# Nanobody design against UPF0102 protein KDK70_00660

The target is UPF0102 protein KDK70_00660 from unclassified Myxococcales, possibly a single domain of it.

Target sequence: MERIVAEHLAAHGLEIVARNYASAGAEVDLVARASAVAGAPTYVFIEVRSRSSAEHGDPAETVDRRKQRRIIRAATAWLVEHDLWERVEIRFDVVTVTGDEPPRWIPGAFEA

Starting nanobody, numbered sequentially along the chain: EVQLVESGGGLVQAGGSLRLSCVASGINIFEGNHAWYRQPPGNERDWVATIEVFDTDYADSVKGRFTVSRDNAKNTLYLQMNSLEPEDTATYYCWDERPTIWGQGTLVTVSS

Structure prediction before any mutation:
């Protein structure tokens, strides 16, 4: 699942720089870099979700606040580990895969 | 210059309690995120608990039995471990996010 999403994002100009990064009890599925024409690149932290028609009635694109906090924790740890904390722009995206449909990509799905 | 020193490990009978301490120097333990990990004999290091400025989080296997806390005056992170089980036997490590560093570990052995 994540491999398909990584290929999709790469085809749209994002460079995947980490997969399944975990720290301090939190995990982010993909970390990508979007090159800027000028200035520092933007780092994108991606949550990959799968959905089926049999799931509960929650919107597929919505990540609950507790999960958001864990993703932000993992992203913070990754940035610190790579000496990027407070030195780059960041964004949090969600990609939803439903059955055999193409991935649905939601840039900026939530904020820190 | 930055250092984390764990203590409080030892041998305890199942059902017992221990409190681990992690004394920090060169950083302020009250800032940023900190965590406890453990490494069972012959296994990988596993996440146990995280403390953030306004929140705490626990691995499912320890939730309800372990409590992480901080004492600003002593620059010390604590792990209170209750209702210990033989499966809790491990070397326990303190972790700091910024800078990313580990303590040397303190061994906890839980006998049945």
């Amino acid at each position: 699942m994540e491999r398909i999403v990584a290929e999709h994002l790469a085809a749209h100009g994002l460079e995947i720089v980490a997969r399944n990064y975990a720290s301090a009890g939190a995990e982010v599925d993909l970390v990508a870099r979007a090159s800027a024409v000028a200035g520092a690149p933007t780092y994108v932290f991606i949550e990959v979700r799968s959905r089926s028609s049999a799931e509960h009635g929650d919107p597929a694109e919505t990540v609950d606040r507790r999960k958001q906090r864990r993703i932000i924790r993992a992203a913070t740890a990754w940035l610190v580990e790579h000496d990027l904390w407070e030195r780059v722009e960041i964004r949090f995206d969600v990609v939803t895969v439903t059955g055999d449909e193409p991935p649905r990509w939601i840039p900026g799905a939530f904020e820190a | 210059e930055v250092q984390l020193v764990e203590s409080g490990g030892g041998l305890v009978q199942a059902g017992g309690s221990l409190r681990l301490s992690c004394v920090a120097s060169g950083i302020n333990i009250f800032e940023g995120n900190h965590a406890w990990y453990r490494q069972p004999p012959g296994n990988e290091r596993d996440w146990v608990a995280t403390i953030e400025v306004f929140d705490t989080d626990y691995a499912d296997s320890v939730k309800g039995r372990f409590t992480v806390s901080r004492d600003n005056a002593k620059n010390t992170l604590y792990l209170q471990m209750n209702s210990l089980e033989p499966e809790d036997t491990a070397t326990y490590y303190c972790w700091d996010e910024r800078p990313t560093i580990w303590g040397q570990g303190t061994l906890v052995t839980v006998s049945s």

All structures and binding effects described here are computational predictions, and none was measured in an experiment.

## CDR2 and the target's arginines

Round 1 makes the swap Y58R in the nanobody's CDR2, and it is predicted to be neutral. Tyr58 only grazes target Arg70, as does the arginine that replaces it. The binder's neighboring Asp57 gains a salt bridge to target Arg66, with no overall benefit. The starting sequence remains the working design.

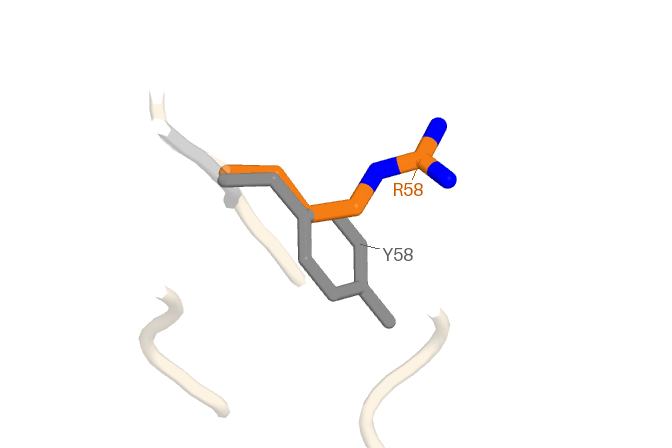
Y58R, with no target residue near enough to draw; in the close-ups the old side chain is gray, the new one orange and target residues blue. Only one of the repeated predictions is pictured each time, with dashes for its possible hydrogen bonds; the description keeps to bonds found in a majority of the models.

With T50R in round 2, also in CDR2, the modelled interface deteriorates sharply. Thr50 hydrogen-bonds to the backbone of target Ala24, in a loop, and rests against target Arg73, in a helix. The variant cannot be placed reliably on the target, so its contacts are unknown. Arginine is probably too long for this space, and it would bring a positive charge close to Arg73. Thr50 stays.

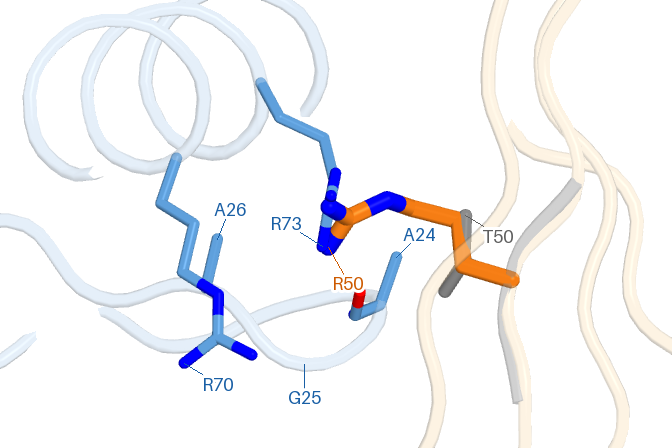
T50R laid onto the working design's pose, with target Ala24, Gly25, Ala26, Arg70 and Arg73.

Round 3 tries D57W in CDR2, which is predicted to be strongly deleterious. Asp57 forms salt bridges with target Arg70 and Arg73 and also lies against Arg73. With tryptophan, no dependable binding mode emerges. A bulky, uncharged ring cannot make those ion pairs, which may explain the loss, and the swap is dropped.

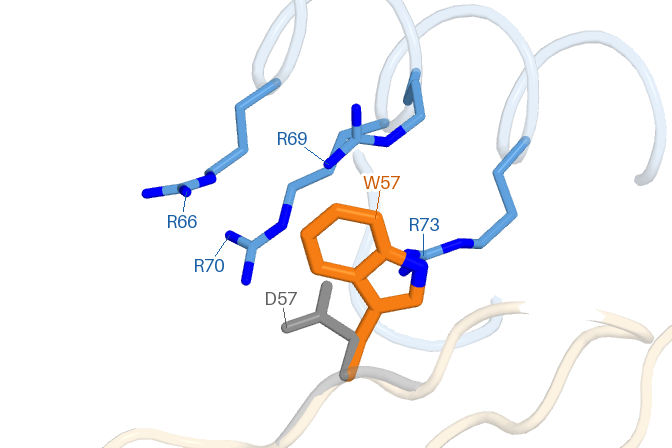
D57W overlaid on the working design's pose, with target Arg66, Arg69, Arg70 and Arg73.

In round 4, D57Y likewise makes the modelled interface deteriorate severely, leaving the nanobody's position uncertain. Tyrosine can hydrogen-bond through its hydroxyl and stack against arginine, but neither ability appears to replace the carboxylate that pairs with target Arg70 and Arg73. The working design keeps Asp57.

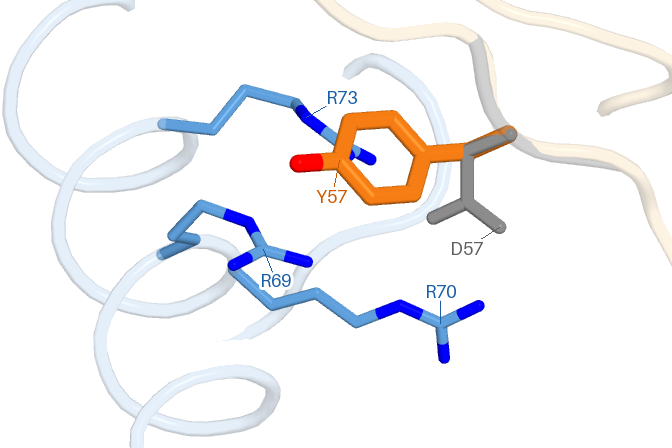
D57Y set onto the working design's pose, with target Arg69, Arg70 and Arg73.

## CDR3 and CDR2 along the target's helix and loops

Round 5 moves to CDR3 with R98V, a swap predicted to be highly deleterious. The binder's Arg98 lies against target Val80 in the helix and Trp85 in a loop. Valine might seem suited to such nonpolar partners, yet the variant yields no trustworthy complex. Arginine offers both a long hydrocarbon stem and a flat, charged tip that can favor an aromatic neighbor, and valine may fall short on either count. It is not kept.

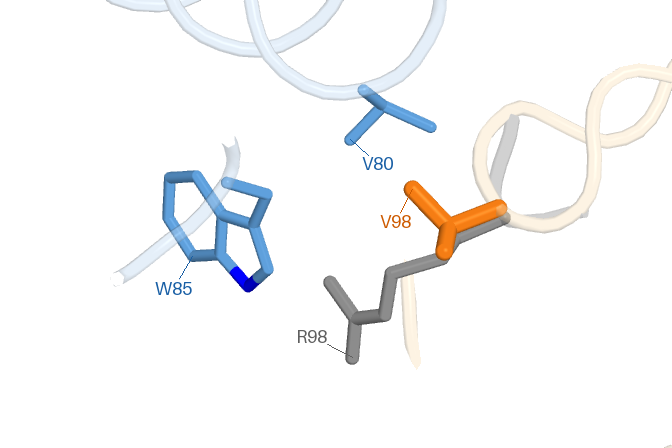
R98V laid onto the working design's pose, with target Val80 and Trp85.

D57A, in round 6, returns to CDR2, and the modelled interface deteriorates greatly. Alanine cannot form the salt bridges to target Arg70 and Arg73, and the docking becomes unreliable. Because alanine is small, crowding alone is unlikely to explain the results at this position. The loss of negative charge is what alanine, tyrosine and tryptophan share, and Asp57 is retained.

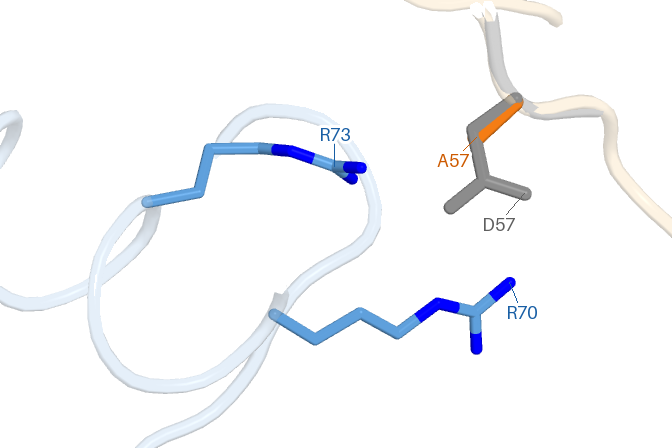
D57A overlaid on the working design's pose, with target Arg70 and Arg73.

Round 7 tests R98Y in CDR3, and the prediction is again strongly deleterious. An aromatic ring could in principle cover target Val80 and Trp85 as Arg98 does, but no well-defined complex is found. Restoring bulk therefore seems insufficient without arginine's flexibility or charge, and tyrosine is set aside.

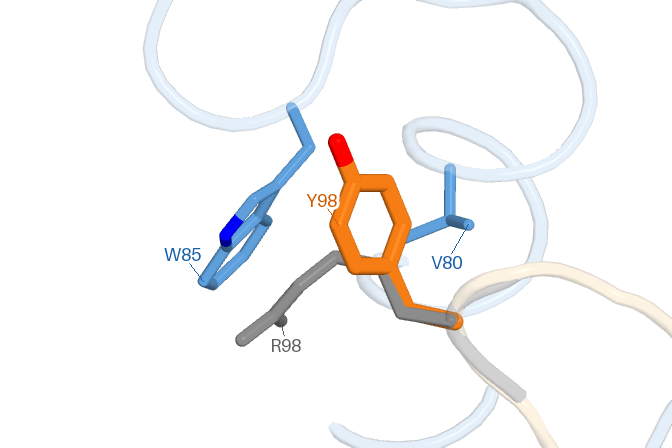
R98Y set onto the working design's pose, with target Val80 and Trp85.

The modelled interface deteriorates markedly in round 8, with E97K at the adjacent CDR3 position. Glu97 touches target Ala77 and makes no salt bridge, while the lysine variant has no credible placement to inspect. One plausible cause is that lysine brings positive charge toward a helix already rich in arginine, including Arg73 a turn away from Ala77. The working design is unchanged.

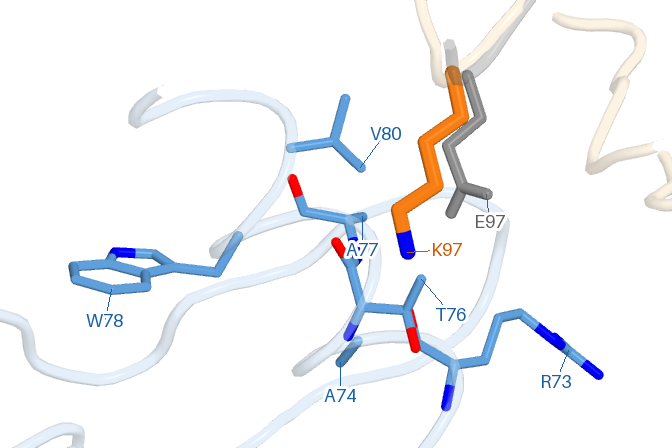
E97K laid onto the working design's pose, with target Arg73, Ala74, Thr76, Ala77, Trp78 and Val80.

Round 9 puts T50L into CDR2, and it is predicted to be severely deleterious. Leucine is larger than threonine and has no hydroxyl to offer the backbone of target Ala24. The nanobody no longer settles into a clear orientation. Since leucine is uncharged, the result suggests that repulsion from target Arg73 is not the only hazard here. Thr50 remains.

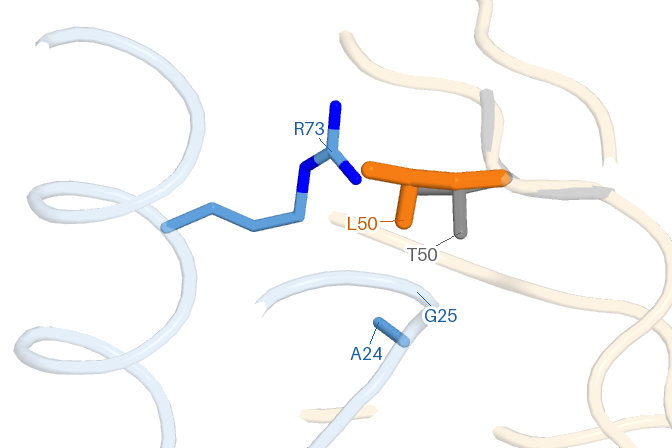
T50L overlaid on the working design's pose, with target Ala24, Gly25 and Arg73.

With T50N in round 10, the modelled interface also deteriorates steeply. Asparagine can donate hydrogen bonds, but its amide differs from threonine's hydroxyl in reach and geometry, and the complex is too uncertain to interpret. The space between target Ala24 and Arg73 seems to need threonine's compact shape as well as its polarity, so this swap is also discarded.

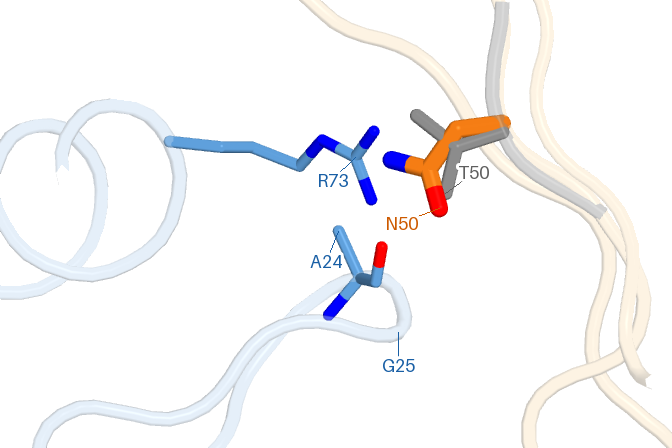
T50N set onto the working design's pose, with target Ala24, Gly25 and Arg73.

Round 11 reverses a charge in CDR3 with R98E, which is predicted to be very deleterious. No reliable arrangement replaces the one in which Arg98 meets target Val80 and Trp85. Glutamate is shorter, is poorly suited to an aromatic face and might be repelled by nearby target Glu81. Acidic side chains apparently suit only part of this surface, and Arg98 stays.

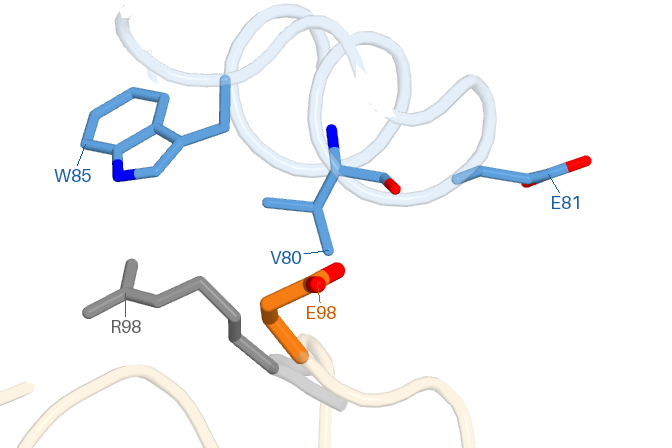
R98E laid onto the working design's pose, with target Val80, Glu81 and Trp85.

R98G follows in round 12, and the modelled interface deteriorates heavily. Glycine leaves no side chain to cover target Val80 and Trp85, and it may loosen CDR3 as well. The binding mode is again unresolved, so these effects cannot be separated. The starting sequence is still the working design.

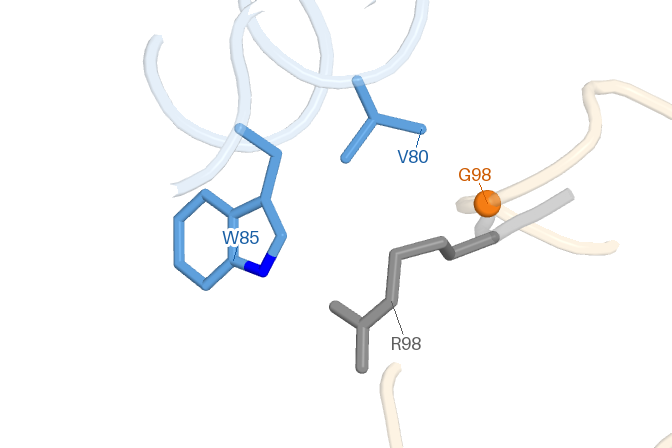
R98G overlaid on the working design's pose, with target Val80 and Trp85.

## Charged and aromatic side chains in CDR2 and CDR3

Round 13 makes the CDR2 swap Y58K, with a neutral predicted effect. Like tyrosine, lysine only brushes target Arg70. Elsewhere, the binder's Lys63 comes close to the like-charged target Arg66, at no clear net cost. Together with Y58R, this suggests that position 58 is too peripheral to matter much. Tyr58 is retained.

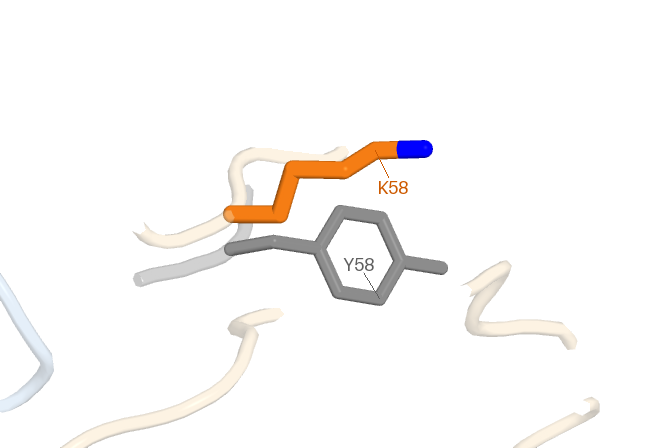
Y58K, with no target residue close enough to be drawn.

In round 14, E52D shortens an acidic side chain in CDR2, and the modelled interface improves. Asp52 keeps the salt bridge that Glu52 makes with target Arg73. Around it, the binder gains contacts from Thr50 to target Ala24, from Phe54 to Arg69 and from Asp55 to Arg66, while Asp57 stops resting against Arg73 but remains paired with it by charge. The shorter side chain may let CDR2 sit more snugly along the helix. E52D enters the working design.

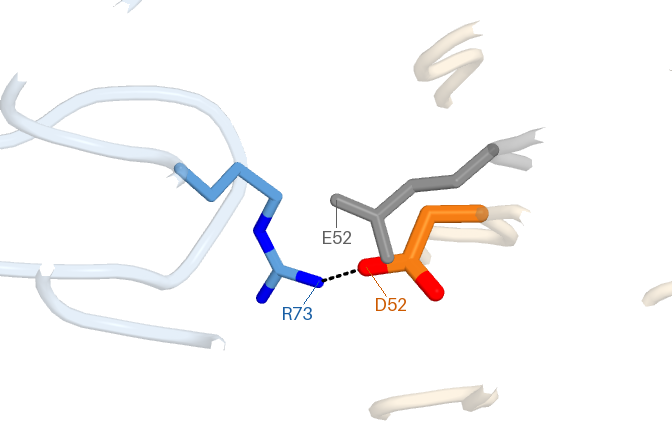
E52D beside target Arg73.

Round 15 adds R98W to this new working design, and it is predicted to be strongly deleterious. Tryptophan offers a broad surface for target Val80 and Trp85, yet the nanobody cannot be docked convincingly. Small, aromatic and acidic replacements have now all fared badly at this CDR3 position, which points to arginine's combination of reach, flexibility and positive charge. Arg98 is kept.

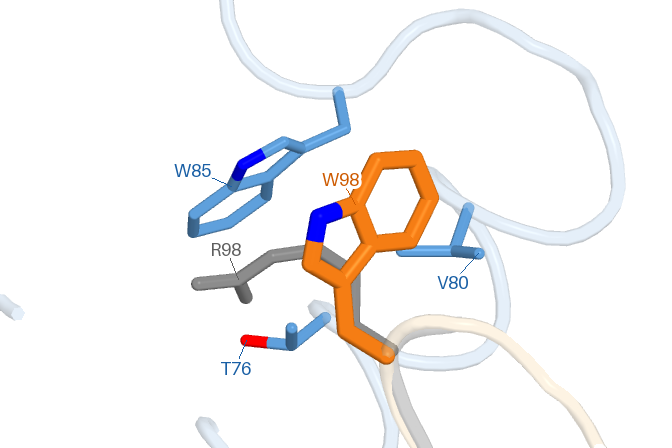
R98W laid onto the working design's pose, with target Thr76, Val80 and Trp85.

D57E, in round 16, lengthens a CDR2 side chain, and the modelled interface deteriorates, though less drastically than with the uncharged replacements. In the current working design, Asp57 forms salt bridges with target Arg66, Arg70 and Arg73. Glu57 keeps those to Arg70 and Arg73 and lies against Arg70, but loses Arg66. Negative charge seems to preserve the binding mode, while aspartate's length fits the arginine cluster better. Asp57 stays.

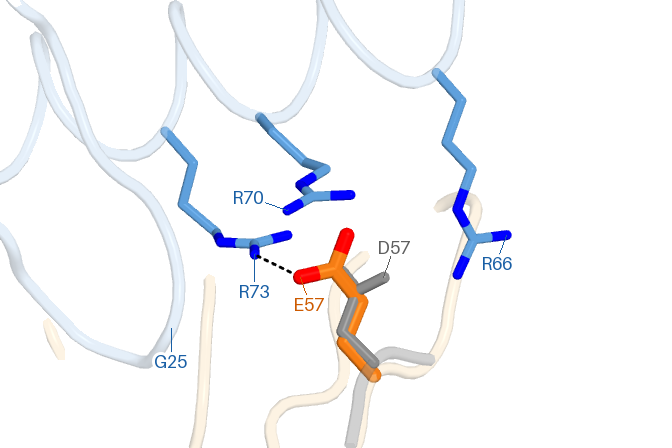
D57E with target Gly25, Arg66, Arg70 and Arg73.

## CDR3 and CDR1 against the helix

Round 17 introduces E97I in CDR3, and it is predicted to be beneficial. Glu97 now touches target Thr76 and Ala77, and isoleucine meets the same residues. The gain comes even though the binder's framework residue Trp47 loses its hydrogen bond to the backbone of target Ala24. A nonpolar side chain probably suits this small, uncharged patch better than glutamate or lysine, whose charges would be partly buried there without a partner. E97I joins E52D in the working design.

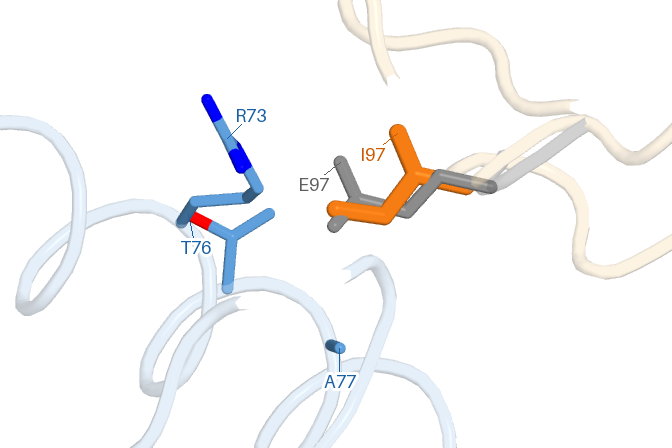
E97I with target Arg73, Thr76 and Ala77.

With N33S in CDR1, in round 18, the modelled interface improves. Both asparagine and serine lie against target Arg73, so the contacts do not explain the gain. The smaller serine may simply leave more room for an arginine that CDR2 also engages. The swap is carried forward.

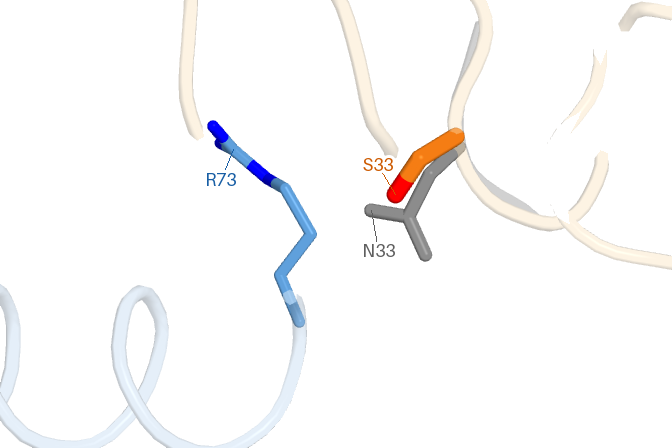
N33S beside target Arg73.

## The whole interface

The best design overall carries N33S, E52D and E97I. Its modelled interface improves greatly over the start and is predicted with confidence.

Final nanobody: EVQLVESGGGLVQAGGSLRLSCVASGINIFEGSHAWYRQPPGNERDWVATIDVFDTDYADSVKGRFTVSRDNAKNTLYLQMNSLEPEDTATYYCWDIRPTIWGQGTLVTVSS

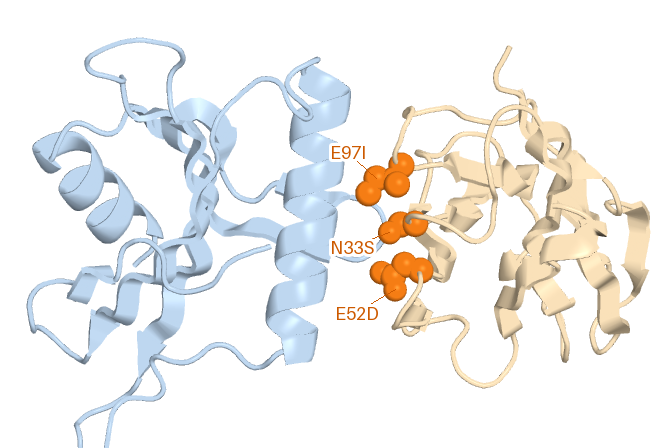
The final complex, with the target pale blue, the binder pale orange and side chains that differ from the start as orange spheres.

On the target's arginine-rich helix, the predictions favor short acidic side chains from CDR2. The binder's Asp52 pairs with target Arg73, Asp55 with Arg66 and Arg69, and Asp57 with Arg66, Arg70 and Arg73. Aspartate is preferred to glutamate at both 52 and 57, and removing the charge at 57 is especially costly. The binder's Phe54 lies against Arg69, the backbone of Thr56 hydrogen-bonds to Arg66, and a small serine at 33 is favored beside Arg73.

At the target's Ala24–Gly25 loop, the predictions favor threonine at binder position 50, hydrogen-bonded to the Ala24 backbone. The binder's Tyr37 also bonds to that backbone, Trp47 covers Ala24 and Gly25, and Trp95 touches Ala24, although these positions are untested by swaps. Farther along the helix, target Thr76 and Ala77 favor a nonpolar isoleucine at 97, while Val80 and Trp85 favor arginine at 98 over every alternative tried.

The predictions argue against larger side chains at 50, uncharged ones at 57, lysine at 97 and giving up Arg98. Position 58 tolerates arginine or lysine but gains nothing from either.